The target is the surface lipoprotein assembly modifier from Pasteurellaceae.

Target sequence: MSRGFMWARTPKQFFYLGSDFMAERTKVRQYGSDSKSLRLGWGQEWNWGISSRLGLSIMKREFKDIAKLGNLNLFSFGKRREDKIYGVNLSLWKRDWHIWGITPKLQLSWRKQDSNIPEMYSYTQKNVNMLFEKTF

Starting minibinder: SRERLLERLADMFVDEEASARGIPMEEVAQLSSDEYLEALLDTLRRAGRPAIVAGPDNLAIFWEGPN

A model of the two together, with the target as the first chain:
């Protein structure tokens, strides 16, 4: 199930709100999960020709069975795995820059996964990427 | 114009939906503006209860449906 809302408040200011409920099933039941997510987006066109997009997200994922090490069930953590996943994404580009029909776009992203089994499943990622988007 | 607003919303929609599904942004960046717009329109056609409210300089789109 999903719901969404998008709003162009002005010709230069745009918003996004999305929510989803997702269920994933696997052959091994202990890896099946249910998840709920909420996403927010903000797009802004600034006066000096720069455009930005900021994305925020939160997701909670709950696994169906008790978390275990390996397929042989030799070790158990005694609890169902729950993850909270947070995301922040920022994109920046200059709208009138074109190099052979390609606009470079800078992306910055941050992702944190907090698990109730943190030694195995908690982590933080930070990435900086340059994308090359074809324009027409 | 409202057409330009719709194009901007389609850009945001596709990027956010691809991110939610884990689709690499490199693949999304290969799509044309028409393909972005068509993806938004296809989503609205499949939605159970789409709603659009448009003003002279603004546009709001709401939808609900299974994915």
């Amino acid at each position: 199930m999903s719901r969404g809302f998008m709003w162009a408040r002005t010709p230069k200011q745009f918003f996004y709100l999305g929510s989803d409920f997702m269920a994933e099933r696997t052959k091994v039941r202990q890896y099946g999960s249910d998840s709920k997510s909420l996403r927010l987006g903000w797009g802004q066109e600034w006066n000096w020709g720069i455009s930005s997009r900021l994305g925020l997200s939160i997701m909670k994922r709950e696994f169906k069975d008790i978390a275990k090490l390996g397929n042989l069930n030799l070790f158990s953590f005694g609890k169902r795995r729950e993850d909270k996943i947070y995301g922040v994404n920022l994109s920046l580009w200059k709208r009138d820059w074109h190099i052979w029909g390609i606009t470079p776009k800078l992306q910055l992203s941050w992702r944190k996964q907090d698990s109730n089994i943190p030694e195995m499943y908690s982590y933080t990622q930070k990435n900086v990427n340059m994308l090359f988007e074809k324009t027409f | 114009s409202r057409e330009r607003l719709l194009e901007r919303l389609a850009d945001m929609f596709v990027d956010e939906e691809a991110s939610a599904r884990g689709i690499p942004m490199e693949e999304v960046a290969q799509l044309s503006s028409d393909e972005y717009l068509e993806a938004l329109l296809d989503t609205l056609r499949r939605a159970g209860r789409p709603a659009i409210v448009a003003g002279p300089d603004n546009l709001a789109i709401f939808w609900e449906g299974p994915n």

All structures here, and all verdicts on whether binding rises, falls or holds, are computed rather than measured.

## Candidate 1

Problem: Binder Asp11, in helix 1, grazes target Arg53, while Glu64, in strand 2, forms a salt bridge with target Arg3. What do D11Y and E64D do?

Solution: Predicted binding is unchanged, so the starting design remains the incumbent, the base for further replacements. Tyr11 finds no lasting contact. Asp64 keeps the bridge, suggesting that either acidic side chain serves.

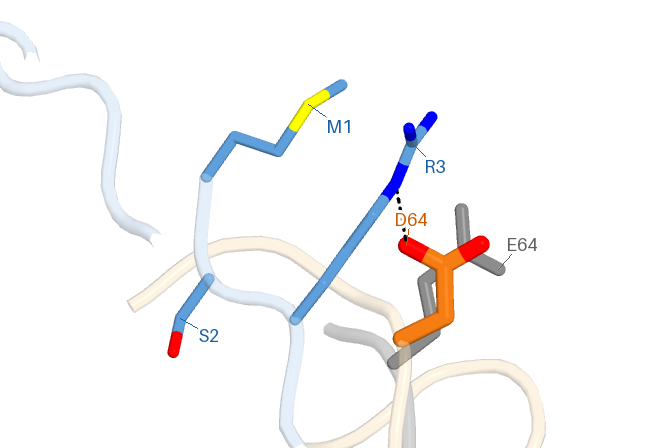
E64D near target Ser2 and Arg3, with the old side chain gray, the new one orange and target residues blue. In every panel, a dashed line is a polar contact in that particular model; the discussion ignores those that don't recur across predictions.

## Candidate 2

Problem: Binder Leu40 in helix 3 and Ile61 in strand 2 both rest against target Met6. How do L40F and I61V fare?

Solution: The pair is predicted to be harmless, and the incumbent stays. Val61 keeps its backbone hydrogen bond to Met6 but loses the packing. Binder Phe40 and Met12 both touch that methionine, perhaps compensating.

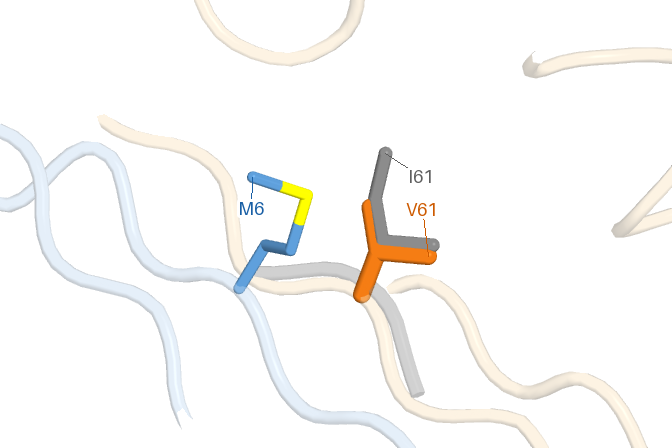
I61V beside target Met6.

## Candidate 3

Problem: Binder Phe13 meets target Met6 from helix 1. What follows from F13I?

Solution: Predicted binding is sharply reduced, and no reliable bound structure emerges. Isoleucine is also hydrophobic, so the ring's reach or shape probably matters.

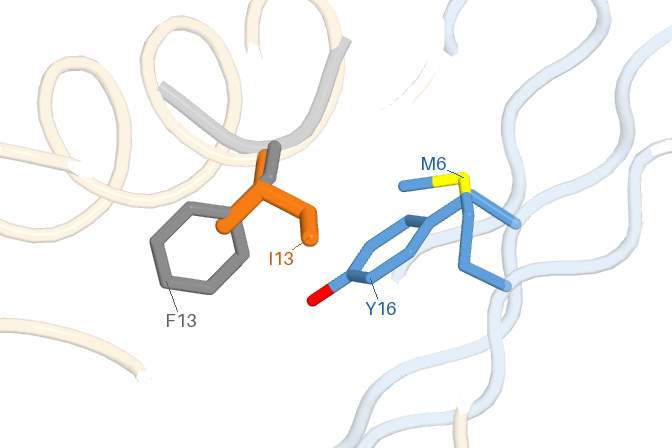
F13I with target Met6 and Tyr16.

## Candidate 4

Problem: Binder Leu9, in helix 1, nestles among target Met6, Ala8 and Phe14. What does L9H do?

Solution: This replacement is predicted to be very harmful. The binder cannot be placed confidently, plausibly because polar histidine suits this greasy patch poorly.

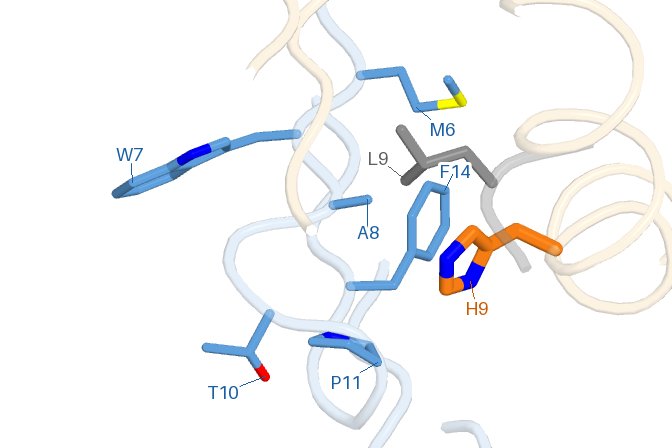
L9H among target Met6, Ala8 and Phe14.

## Candidate 5

Problem: Binder Glu7 in helix 1 has no stable target contact, and Met25 in helix 2 leans on target Leu131. What comes of E7R with M25P?

Solution: Predicted binding is improved, making this the incumbent. Pro25 still touches Leu131, and Arg7 has no steady partner. Binder Arg4 takes over Arg8's salt bridge to target Glu45 and hydrogen-bonds to the backbone of target Pro11. That rearrangement may help, but neither replacement can be credited alone.

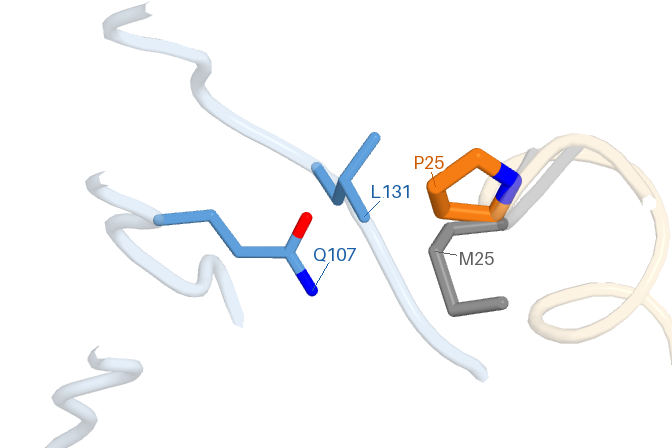
M25P near target Gln107 and Leu131.

## Candidate 6

Problem: Binder Leu9 now contacts target Met6, Trp7, Ala8 and Phe14, and binder Phe13 shares Met6. What happens with L9H plus F13W?

Solution: The candidate is predicted to bind far more weakly, with no dependable placement. L9H was already damaging by itself, so tryptophan's effect remains unknown.

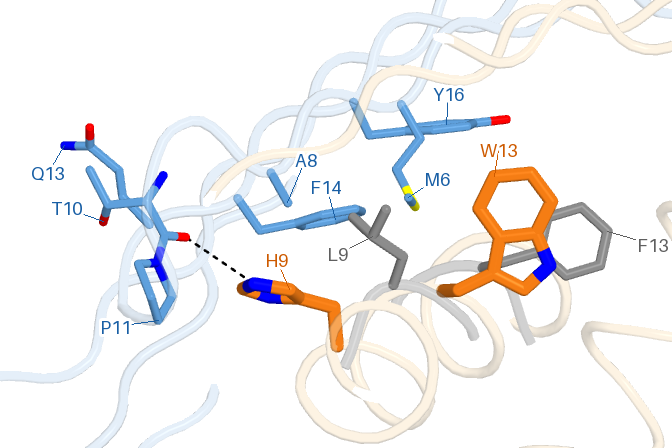
L9H and F13W with target Met6, Ala8, Phe14 and Tyr16.

## Candidate 7

Problem: Binder Trp63, in strand 2, pairs with the backbone of target Gly4 and covers Gly4, Phe5, Met6 and Tyr16. The binder's terminal Asn67 pairs with the backbone of target Met1. How do W63H and N67M fare?

Solution: Predicted binding is greatly reduced, leaving no trustworthy contacts to inspect. Histidine may unsettle the strand pairing, though Met67 could contribute.

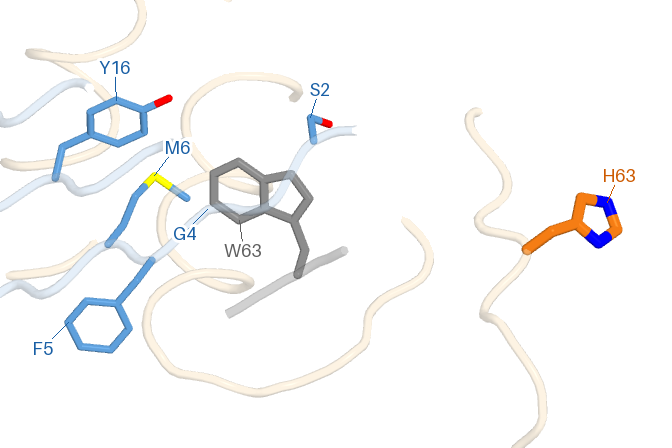
W63H, overlaid on the earlier design's pose, near target Gly4, Phe5, Met6 and Tyr16.

## Candidate 8

Problem: Binder Ser33, in helix 3, only brushes target Phe136. What is the effect of S33D?

Solution: Predicted binding is essentially unchanged, and the incumbent stands. Asp33 makes no persistent contact, so this side chain probably contributes little.

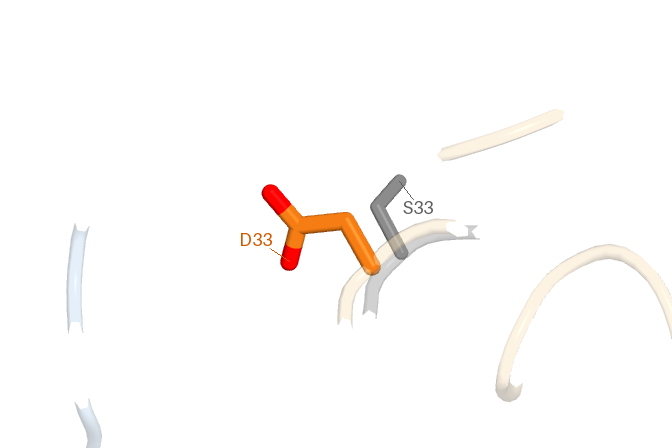
S33D, with no target residue close enough to draw.

## Candidate 9

Problem: Binder Leu9 occupies the patch around target Ala8, whose backbone pairs with binder Leu59 in strand 2. What do L9M and L59F do?

Solution: Together they are predicted to be very harmful, and the bound arrangement becomes uncertain. Both remain hydrophobic, suggesting that shape matters at one or both positions.

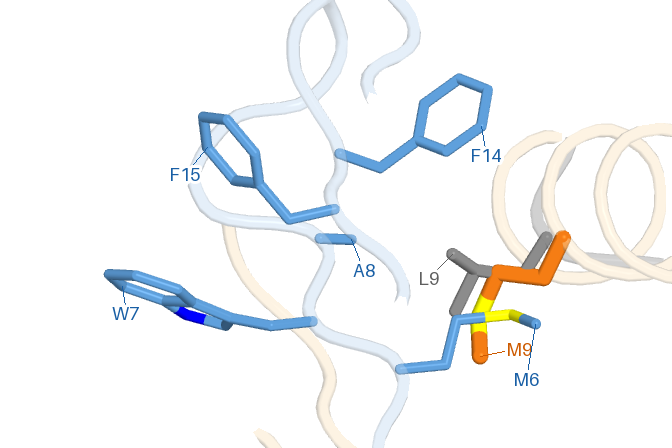
L9M among target Met6, Trp7, Ala8 and Phe14.

## Candidate 10

Problem: In the incumbent, binder Tyr36 in helix 3 makes only glancing contact with target Glu133. How does Y36K compare?

Solution: It is predicted to bind more tightly and becomes the incumbent. Lys36 forms a salt bridge with Glu133, the likely source of the gain. Binder Arg8 and Asp11 also bridge to target Glu45 and Arg53, respectively, although Asp11 sits near the like-charged Glu133.

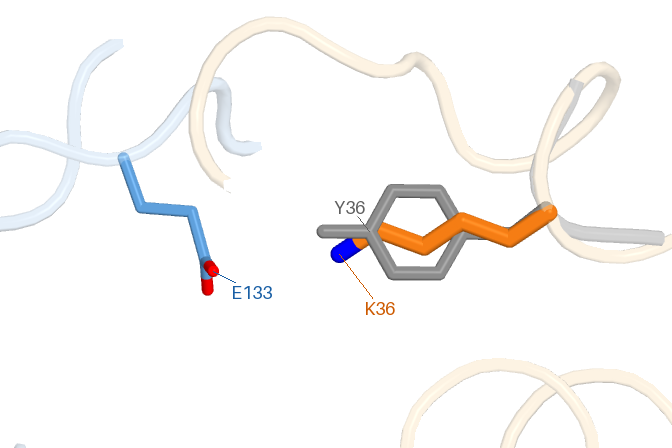
Y36K beside target Glu133.

## Candidate 11

Problem: Binder Trp63 still lies across target Gly4, Phe5, Met6 and Tyr16. What does W63N do alone?

Solution: Predicted binding is severely reduced, and no convincing complex results. Asparagine generally favors strands poorly, so it may disrupt the backbone pairing.

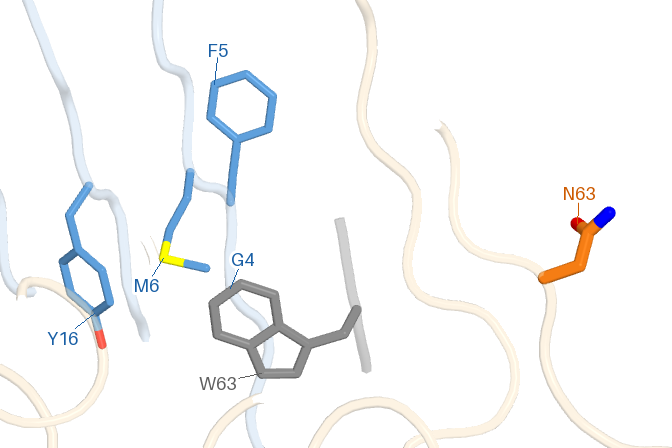
W63N, overlaid on the earlier design's pose, with target Gly4, Phe5, Met6 and Tyr16.

## Candidate 12

Problem: Given those same contacts at binder Trp63, what about W63T?

Solution: This replacement is predicted to be harmless, though it is not carried forward. Thr63 loses the ring's packing but preserves the backbone bond to target Gly4. Threonine's branched side chain favors strands, so conformation may matter more here than bulk.

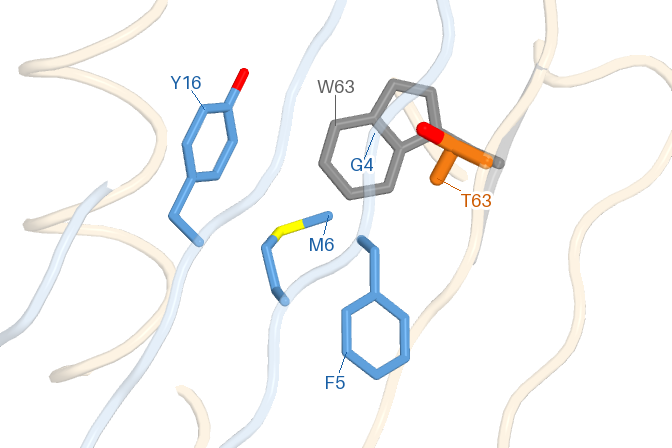
W63T with target Gly4, Phe5, Met6 and Tyr16.

## Candidate 13

Problem: In helix 1, binder Arg8 touches target Phe14 and bridges to Glu45, while binder Ala20 meets target Arg39. What follows from R8L and A20Q?

Solution: The pair is predicted to be harmful. Leu8 retains only the Phe14 contact, while Gln20 hydrogen-bonds to target Ser37 and Arg39. Losing the salt bridge may outweigh those additions.

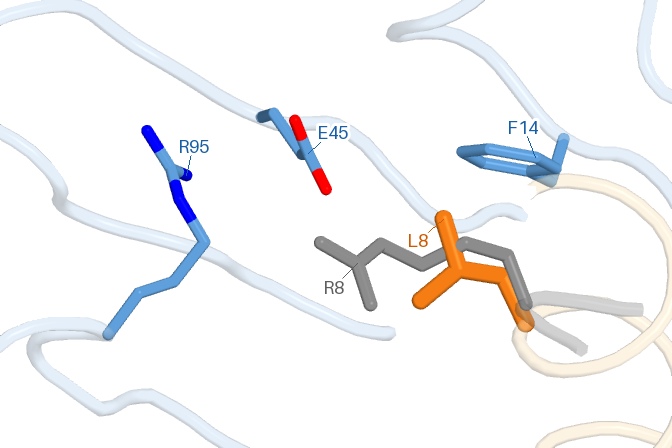
R8L near target Phe14 and Glu45.

## Candidate 14

Problem: Binder Ile61 engages target Met6 through both backbone and side chain. How does I61F fare?

Solution: Predicted binding is reduced. Phe61 keeps both interactions, but binder Leu40 loses target Met6 and binder Leu5 loses target Ala8. Despite new contacts elsewhere, the larger ring may crowd its neighbors.

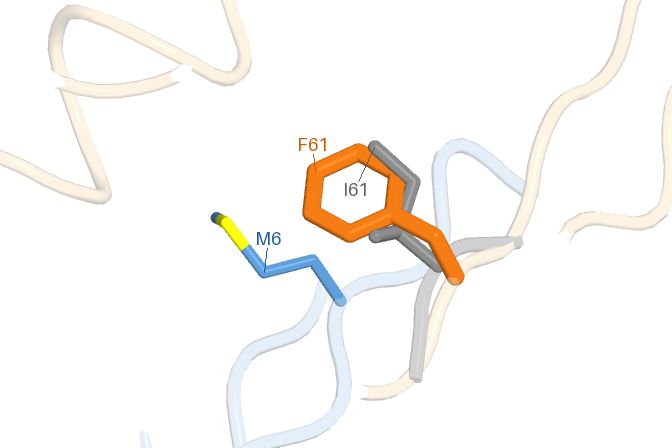
I61F beside target Met6.

## Candidate 15

Problem: Binder Arg8 contacts target Phe14 and Glu45, and binder Gly65, in strand 2, pairs with the backbone of target Ser2. What do R8Y and G65T do?

Solution: They are predicted to be helpful, and both enter the incumbent. Tyr8 gives up Glu45 but lies against target Phe14 and Arg53, hydrogen-bonding to the latter. Thr65 keeps the backbone bond and may steady the strand. Either replacement could explain the gain.

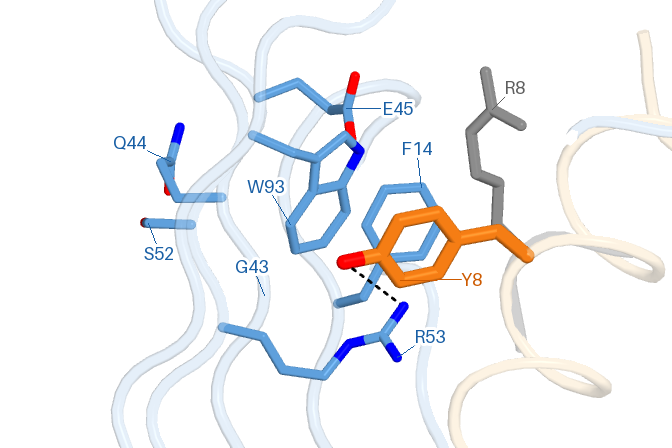
R8Y among target Phe14, Glu45 and Arg53.

## Candidate 16

Problem: Binder Tyr8 engages target Phe14 and Arg53, while binder Glu16, further along helix 1, touches target Tyr16. What comes of Y8I with E16W?

Solution: The candidate is predicted to bind more weakly. Trp16 adds contacts with target Gly41, Leu54 and Gly55, but Ile8 loses Arg53, and binder Met12 loses target Gly41 and Trp42. These losses may outweigh the added packing, though the two effects cannot be separated.

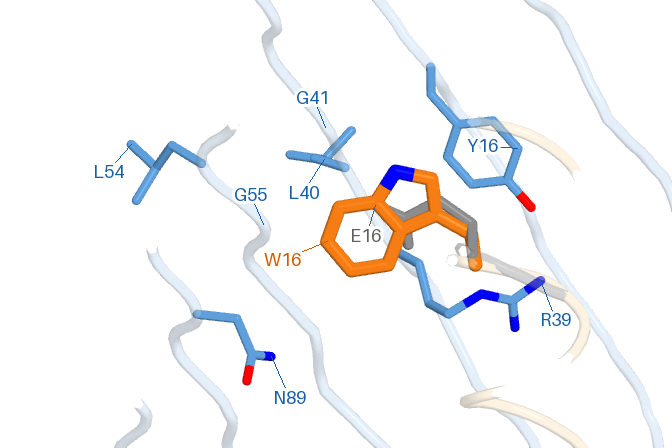
E16W near target Tyr16, Gly41, Leu54 and Gly55.

## What the predictions favor

Candidate 15 is best overall. Carrying E7R, R8Y, M25P, Y36K and G65T, it is predicted to bind far more tightly than the start, with a confidently modelled interface.

Final sequence: SRERLLRYLADMFVDEEASARGIPPEEVAQLSSDEKLEALLDTLRRAGRPAIVAGPDNLAIFWETPN

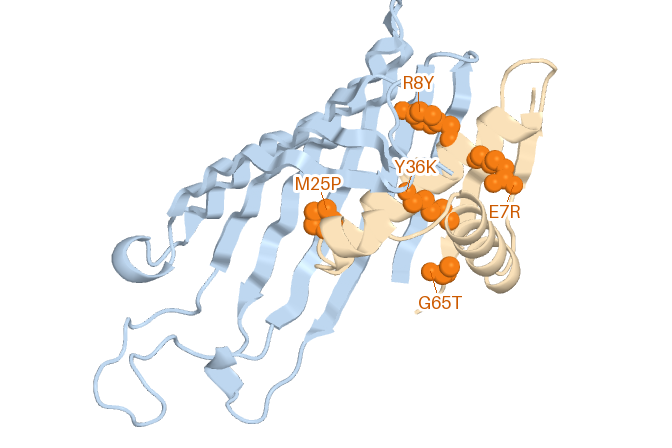
The final complex, with the target pale blue, the binder pale orange and side chains differing from the start as orange spheres.

The predictions favor a binder strand that pairs with the target's backbone from Ser2 to Ala8, through binder positions 59, 61, 63 and 65. Strand-friendly side chains suit it: isoleucine at 61 (or valine, alongside Phe40), tryptophan or threonine at 63, and possibly threonine at 65. An acidic residue at 64 meets target Arg3.

Alongside, binder Leu9, Met12 and Phe13 cover the hydrophobic surface around target Met6 and Phe14. Binder position 8 appears to prefer packing combined with a polar interaction, as tyrosine or arginine provides. Complementary charges surround this core: binder Lys36 faces target Glu133, binder Asp11 and Asp15 face target Arg53, and binder Glu17 faces target Arg39.

In the binder, the predictions disfavor histidine at 9, isoleucine at 13, phenylalanine at 61 and asparagine at 63. Histidine at 63, aliphatic residues at 8, and methionine at 9 or phenylalanine at 59 are also suspect, though each was tested only with another replacement.